# Fitting a minibinder to MutT

A tryptophan on a glutamate-rich helix marks this site on the DNA mismatch repair protein MutT from Bacillales. The binder has 65 residues and three helices. All structures and outcomes here are computed, with effects on binding judged from models rather than experiments.

Target sequence: MLKYTLCFIRKGSKLLLLNRTKSPNMGLWNGVGGKIEENETPIEGILREAWEETGIALDTVIHAGNVTWKSDQANSGMYLFLADLPEGVETQTPLSTREGILEWKEIDWILHPDNKGIVDNIPIYLAKILNGQIDLEYKFTYKEDIMVRYEIVKLDNQKDLVKI

Starting binder: MEALNELLLRLYAAEVEGMSEEELYELARRRVERIVRRHGDVSRREQRRLMRSFMRVYRAMARRR

Predicted structure:
Amino acid sequence: MLKYTLCFIRKGSKLLLLNRTKSPNMGLWNGVGGKIEENETPIEGILREAWEETGIALDTVIHAGNVTWKSDQANSGMYLFLADLPEGVETQTPLSTREGILEWKEIDWILHPDNKGIVDNIPIYLAKILNGQIDLEYKFTYKEDIMVRYEIVKLDNQKDLVKI
Amino acid sequence: MEALNELLLRLYAAEVEGMSEEELYELARRRVERIVRRHGDVSRREQRRLMRSFMRVYRAMARRR
């Protein structure tokens, strides 16, 4: 069971990002999400977190893969989700919230190779999940808060490693 | 990517397997009640939106068994 959820809420060519005021990743743009609570499934967790952080009650959500990491401090991971902005919902941005600043960001801006304003692992997975590759796990290794390597595997391959 | 979504929904459907509509509603009600207790300032309109959100997801999960 991974400990966290992360969701990218989409409106056309934009994703709703949160620039958090607290560590980890303070001052960087990321999706919405957080820690899965006791007796809560990952999907229930992201429905709650999306509402808590944005006021949006999602009506669709897709599990789009997993991210796991090893670091000097801990091994952990998160379930990745995609969602569409529900019909008729207006979210004016930028919006200051208790968690940080919400803003609709162009996907082209997010994925620009010179972008230093997003969480560092986003460029590894985001384009793939937006393009429909939603069956992958992205395994990162960090040393001193620096990504030193990563590996991409299929979600189902961890149980079925040996097939033909 | 409907086939992949169906597989992932079936994986989560085990958590609501065999639940009736009434049982799904009770599950959703407990989740919304927990949010209300935490925040204390959730309007009736927001509570209804949250109920619809959880129920829509649970029904999708239950249809995949």

Replacements are always in the binder. Each variant is built on and compared with the baseline, the best design so far.

## The helical face and its edges

Q: Binder Leu11 has no steady contact, Tyr12 touches target Pro42 and Ile43, and Phe54 touches target Glu44 and Leu47. What does Leu11Met/Tyr12Met/Phe54Tyr do?

A: Predicted affinity is far higher, making this the baseline. In a shifted pose, Met11 reaches target Met1 and Pro42, Met12 meets target Thr41 and Ile43, and Tyr54 keeps the old ring's partners. Flexible methionines may fit this patch better, though no replacement is isolated.

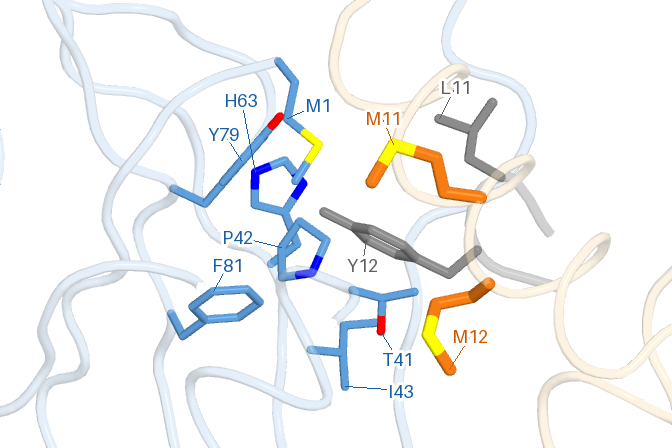
Tyr12Met/Leu11Met (old side chains gray, new orange) with target Met1, Thr41, Pro42 and Ile43 (blue). Each close-up shows one of several predicted models, with close polar atoms joined by dashes; the description keeps to bonds found in a majority of the models.

Q: Binder Asn5 rests on target His63, and Tyr54 on target Glu44 and Leu47. How does Asn5Asp/Tyr54Phe fare?

A: It is far inferior by the score. Asp5 loses the histidine, while Phe54 keeps both partners. The added charge, the missing hydroxyl or both may be responsible.

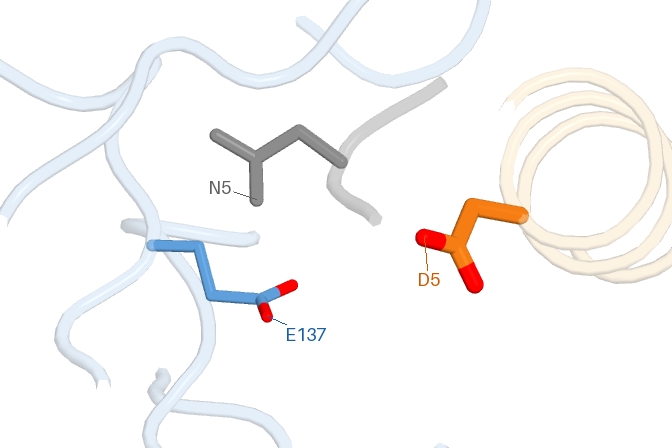
Asn5Asp with target Glu137, the old binder overlaid on the new pose.

Q: Binder Leu9 lacks steady contacts, while Arg34 forms a salt bridge with target Glu37 near target Arg48. What follows from Leu9Lys/Arg34Leu?

A: The pair is predicted to impair binding greatly. The pose moves, and neither new residue holds the target. Losing the salt bridge plausibly contributes.

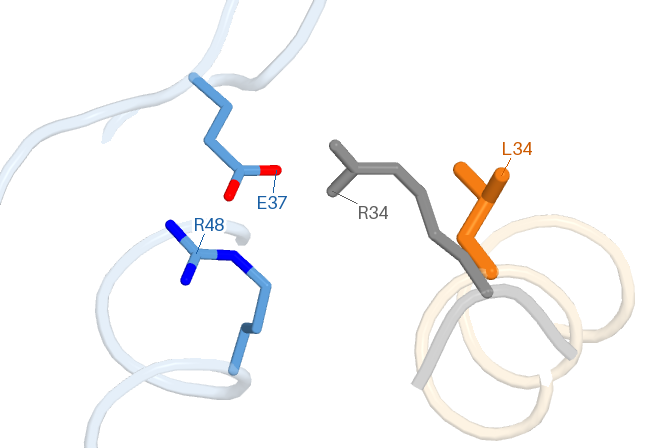
Arg34Leu with target Glu37 and Arg48.

Q: Binder Glu15 lies near target Glu44, to which binder Tyr58 hydrogen-bonds, and Glu46 grazes target Trp51. What about Glu15Asn/Glu46Ile/Tyr58Asp?

A: Predicted affinity is much lower, and no reliable pose emerges. Aspartate may repel the glutamate that tyrosine held.

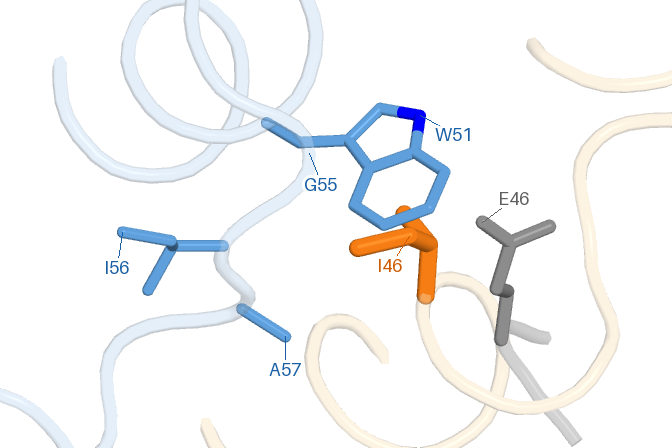
Glu46Ile overlaid on the earlier pose, with target Trp51 and Ala57.

Q: Binder Ala3 and Leu27 have no steady partners, and Arg49 brushes target Ala57. How does Ala3Ser/Leu27Ser/Arg49His compare?

A: By the score, it is far inferior. The new residues gain no contacts, the pose shifts, and binder Met11 trades target Pro42 for Leu161. Contacts at the replaced positions do not explain the loss.

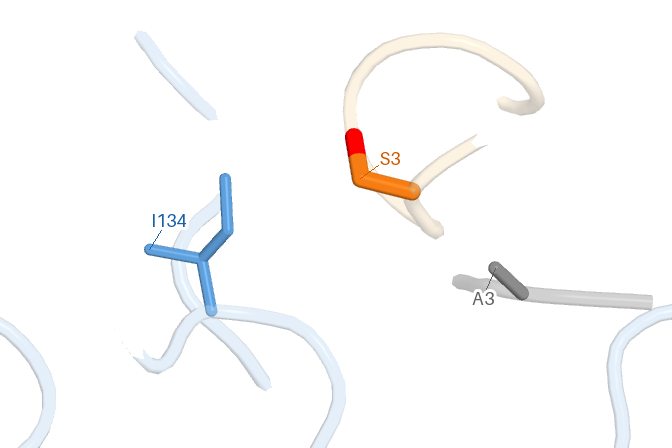
Ala3Ser with target Ile134, the old binder overlaid on the new pose.

Q: Binder Asn5 touches target His63, while Ser53 touches target Ala57 and hydrogen-bonds to target Leu58's backbone. What does Asn5Asp/Ser53Asn do?

A: Predicted affinity is far lower, although Asp5 hydrogen-bonds to the histidine. Asn53 keeps the backbone bond but loses the alanine. Both Asp5 variants fare poorly, hinting that an acid is unwelcome here, though neither tests it alone.

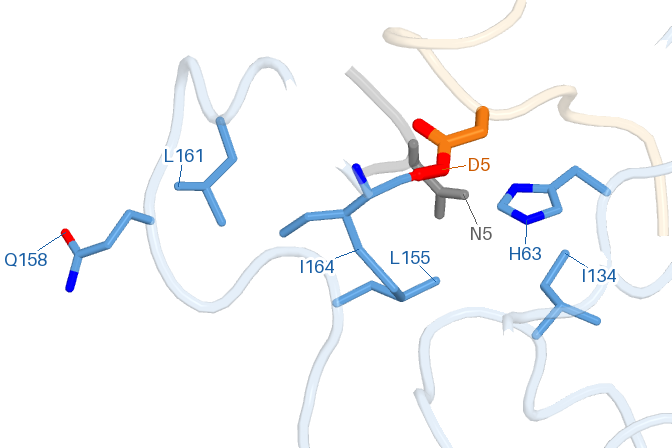
Asn5Asp with target His63 and Ile134.

Q: Binder Tyr54 lies against target Glu44 and Leu47, and Arg64 skims target Leu161. What comes of Tyr54Glu/Arg64Lys?

A: It is predicted to impair binding severely, and the binder cannot be placed confidently. Putting an acid beside a target glutamate probably adds repulsion while sacrificing the ring's packing.

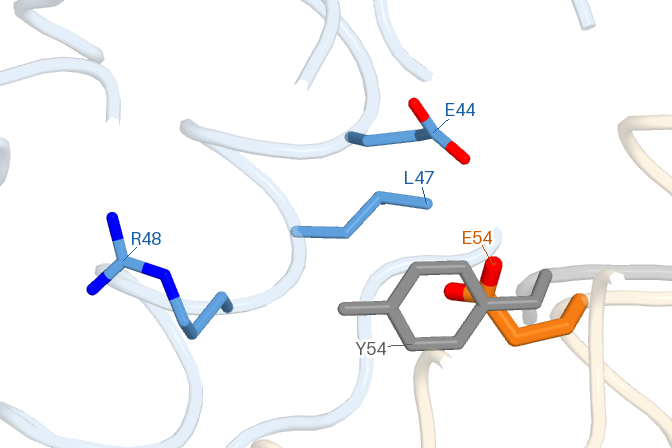
Tyr54Glu overlaid on the earlier pose, with target Glu44, Leu47 and Arg48.

## The binder's strand and first helix

Q: Binder Leu7 has no steady contact, and Glu46 grazes target Trp51. How does Leu7Glu/Glu46Gln fare?

A: Predicted affinity is higher, and both replacements join the baseline. Glu7 hydrogen-bonds to target Tyr79, and Gln46 settles against the tryptophan. A carboxylate suits a tyrosine hydroxyl, and a neutral amide may lie more easily on an aromatic ring, so either could help.

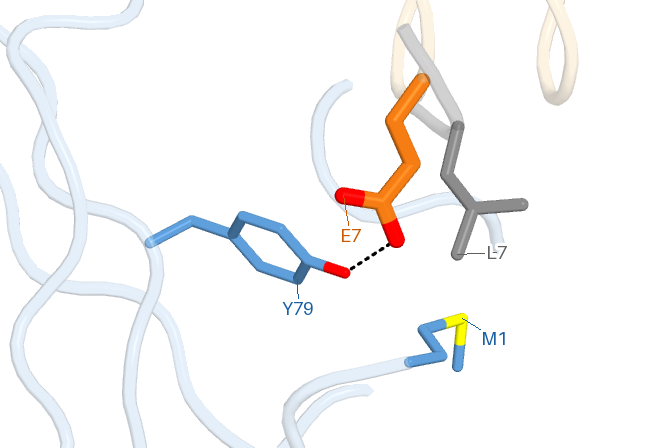
Leu7Glu with target Met1 and Tyr79.

Q: Binder Ala3 now pairs backbone to backbone with target His63, which binder Asn5 also touches. What does Ala3Ile/Asn5Ser do?

A: It is predicted to improve binding and becomes the baseline. Ile3 keeps the pairing and adds packing against target Ile62 and Leu161, while Ser5 hydrogen-bonds to the histidine. A strand-favoring isoleucine and a small, uncharged hydroxyl may together secure this edge.

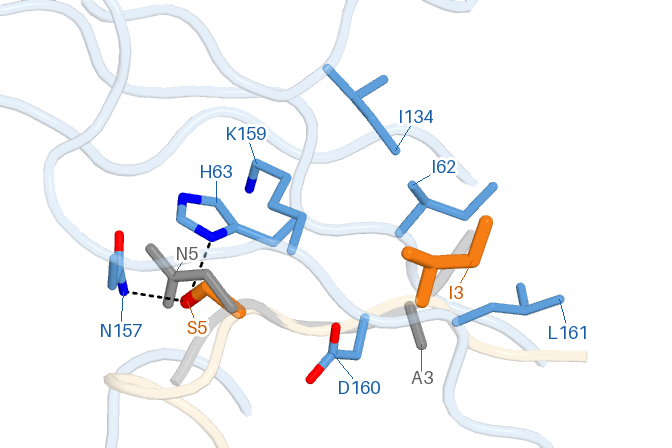
Ala3Ile/Asn5Ser with target Ile62, His63 and Leu161.

Q: Binder Ile3 touches target Ile62 and Leu161, Glu7 bonds to target Tyr79, and Glu15 touches target Thr41. What about Ile3Leu/Glu7Gln/Glu15Pro?

A: Predicted affinity is much lower. Leu3 trades target Leu161 for Ile134, Gln7 loses the tyrosine, and Pro15 scarcely reaches the threonine. Proline may also distort the first helix.

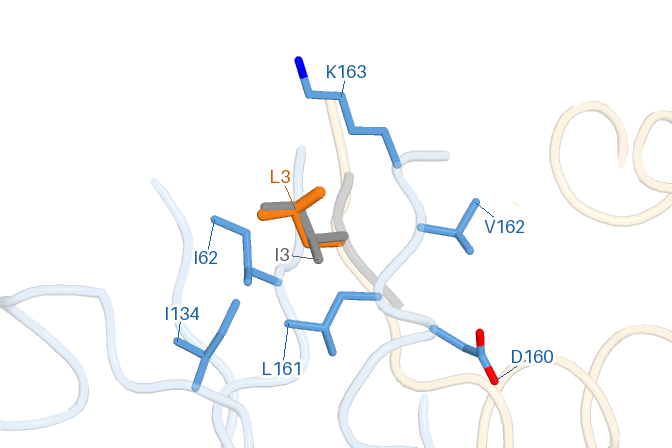
Ile3Leu with target Ile62, Ile134 and Leu161.

Q: Binder Glu7 hydrogen-bonds to target Tyr79, and Arg56 to target Asp59's backbone. How does Glu7Arg/Arg56Tyr compare?

A: It is far inferior by the score, with no dependable pose. Reversing one charge and removing another may disrupt both polar contacts.

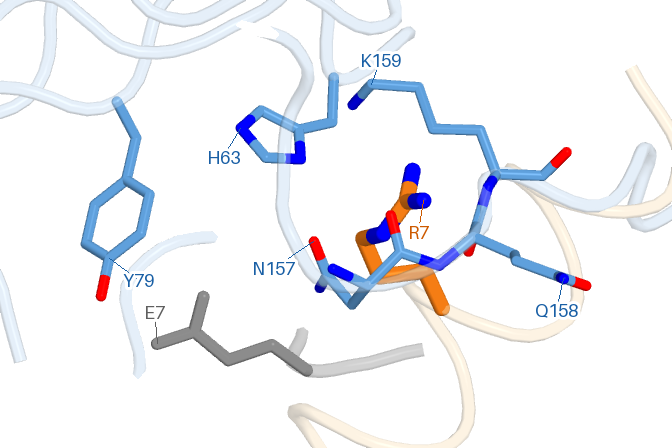
Glu7Arg overlaid on the earlier pose, with target His63, Tyr79 and Lys159.

Q: Binder Ile3 touches target Ile62 and Leu161, Glu15 touches target Thr41, and Arg63 brushes target Ile164. What follows from Ile3Ala/Glu15Asp/Arg63Ala?

A: Predicted affinity is lower. All three positions lose those contacts, and Ala3 only grazes target His63. Asp15 stays near the like-charged target Glu44. The shorter side chains probably give up useful packing.

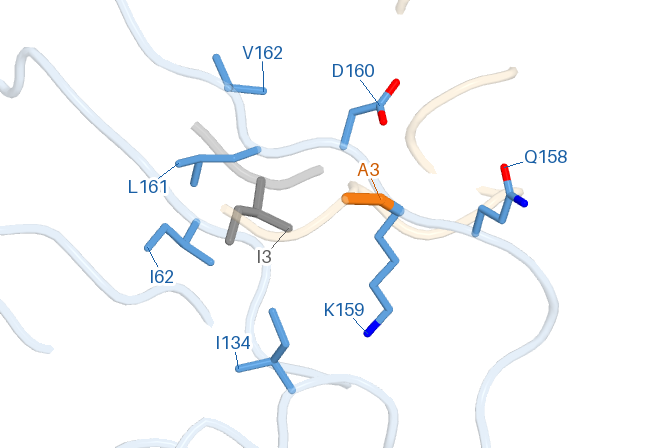
Ile3Ala with target Ile62 and Leu161.

## Around the target's tryptophan

Q: Binder Glu15 rests on target Thr41, and Ile35 on target Arg48 and Trp51. What does Glu15Asp/Ile35Leu do?

A: The pair is predicted to impair binding. Leu35 keeps both partners and adds target Glu52, while Asp15 hardly reaches the threonine. As in the previous variant, aspartate may be too short, though it is not tested alone.

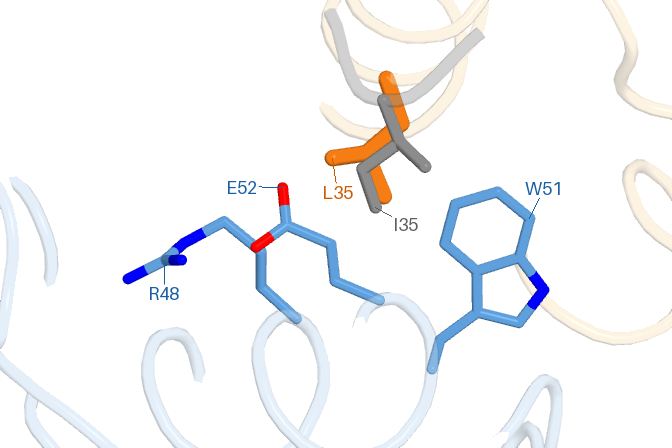
Ile35Leu with target Arg48, Trp51 and Glu52.

Q: Binder Val42, in a loop, touches target Trp51, and Tyr58 hydrogen-bonds to target Glu44. How does Val42Trp/Tyr58Ala fare?

A: Predicted affinity is far lower, and the pose is uncertain. The bulky ring may crowd the loop, while alanine cannot supply tyrosine's hydrogen bond.

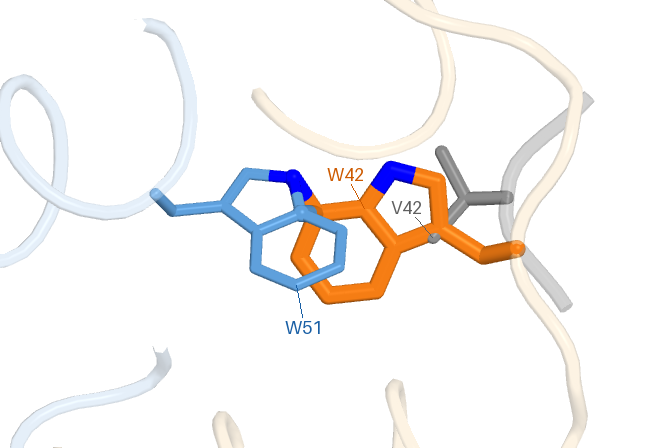
Val42Trp with target Trp51.

## The strand edge and the neighboring helix

Q: Binder Met1 touches target Leu161 and Lys163, and Glu2 touches target Thr60, Val61 and Ile164. What comes of Met1Arg/Glu2Ile?

A: Superior by the score, it becomes the baseline. Arg1 pairs backbone to backbone with target Val61, while Ile2 lightly brushes nearby nonpolar residues. The gain may reflect better strand pairing more than side-chain packing.

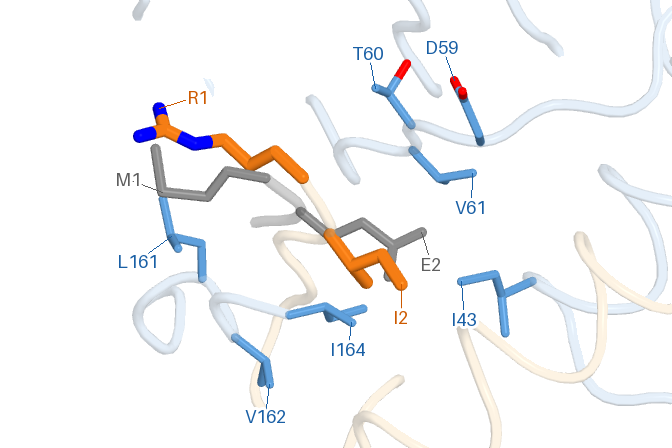
Met1Arg/Glu2Ile with target Thr60, Val61 and Ile164.

Q: Binder Glu6 forms a salt bridge with target Lys159, His39 touches target Trp51 and Glu52, and Ser53 meets target Ala57 and Leu58. What about Glu6Tyr/His39Tyr/Ser53Phe?

A: It is predicted to impair binding greatly. Tyr6 loses the bridge, Tyr39 leaves the tryptophan, and Phe53 spreads over target Leu47 and Leu58 through Val61. The pose shifts, separating binder Glu7 from target Tyr79. The larger rings may push the binder out of position.

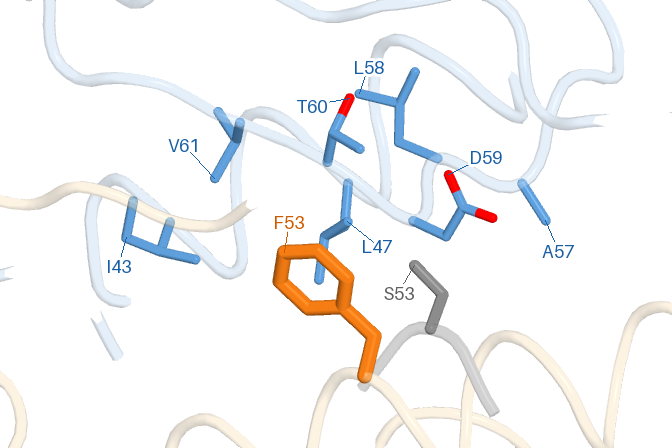
Ser53Phe with target Leu47, Ala57, Leu58 and Val61.

Q: Binder Ile2 brushes target Val61 and Ile164, among others, while Ile3 touches target Ile62 and pairs with the flanking backbone. What does Ile2Val/Ile3Val do?

A: Predicted affinity is essentially unchanged, so the baseline stays. Val2 pairs with target Ile164's backbone, and Val3 keeps its predecessor's contacts while adding target Lys163. Valine branches like isoleucine, which probably preserves the strand.

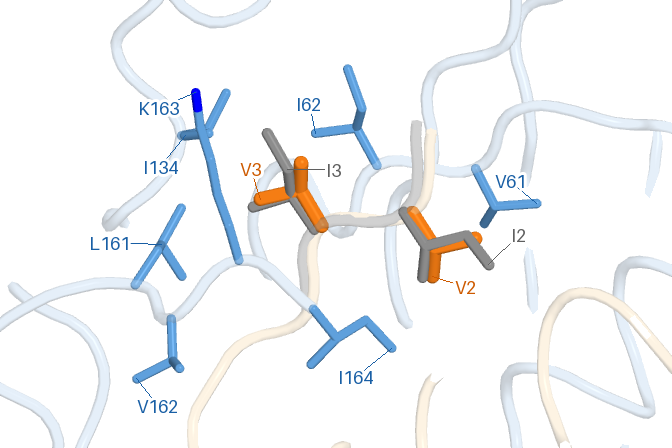
Ile2Val/Ile3Val with target Ile62, Lys163 and Ile164.

Q: Binder Arg31 forms a salt bridge with target Glu44 and bonds to target Asn39's backbone, while Arg49 grazes target Ala57. How does Arg31Glu/Arg49Val compare?

A: By the score, it is far inferior. Glu31 loses both interactions and sits near target Glu40 and Glu44, while Val49 still grazes the alanine. Charge repulsion is a likely contributor.

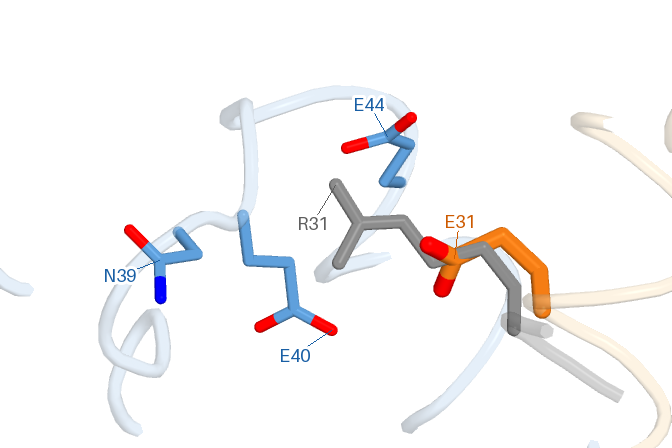
Arg31Glu with target Asn39, Glu40 and Glu44.

Q: Binder Arg1 pairs with target Val61, His39 holds target Trp51 and Glu52, and Tyr54 touches target Glu44 and Leu47. What follows from Arg1Met/His39Ala/Tyr54Arg?

A: Predicted affinity is much lower. Met1 keeps the pairing, Ala39 loses both partners, and Arg54 forms a salt bridge with target Glu44 but leaves the leucine. The new bridge apparently cannot offset the lost ring contacts.

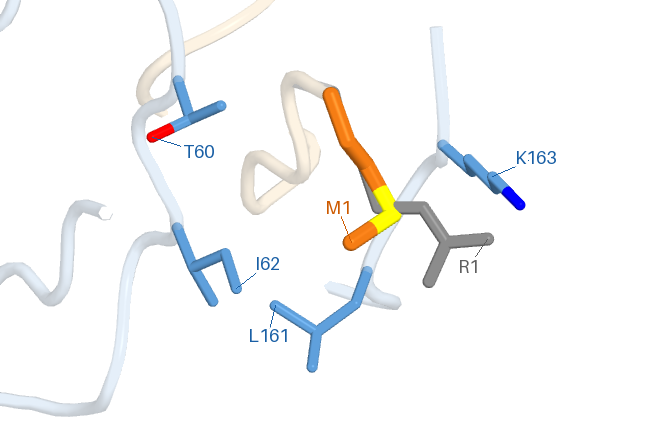
Arg1Met with target Thr60, Ile62, Leu161 and Lys163.

## The whole interface

The best design carries Met1Arg/Glu2Ile/Ala3Ile/Asn5Ser/Leu7Glu/Leu11Met/Tyr12Met/Glu46Gln/Phe54Tyr. Its predicted affinity is far higher than the starting binder's, and its interface is modelled confidently.

Final binder: RIILSEELLRMMAAEVEGMSEEELYELARRRVERIVRRHGDVSRRQQRRLMRSYMRVYRAMARRR

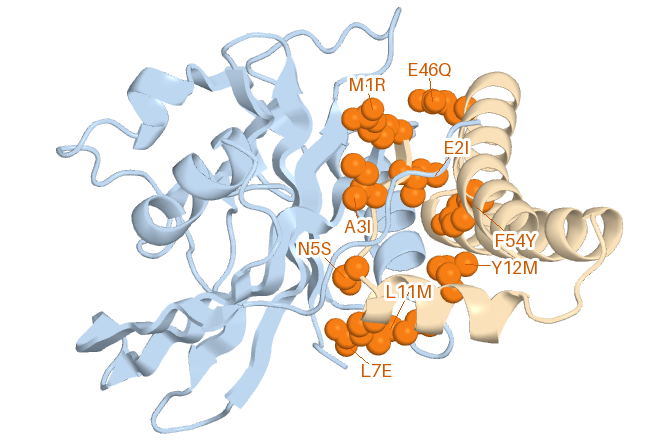
The final complex, target pale blue and binder pale orange, with side chains that differ from the start as orange spheres.

Because replacements come in groups, preferences at single positions are inferences. Along target Val61 to His63, the predictions favor a paired binder strand with isoleucine or valine at positions 2 and 3, followed by serine at 5. In the first helix, they favor Glu7 for target Tyr79, methionines at 11 and 12 over target Pro42 and Ile43, and Glu15 reaching target Thr41.

On the target's acidic helix, they favor binder Arg31, Tyr54 and Tyr58 around target Glu44, with Arg34 bridging to nearby target Glu37. Target Trp51 suits a surround of moderate side chains: binder Ile35, His39, Val42, Gln46 and Leu50. The predictions disfavor variants with acids at binder positions 5, 31, 54 or 58, shorter residues at 15, or bulky rings at 42 or 53.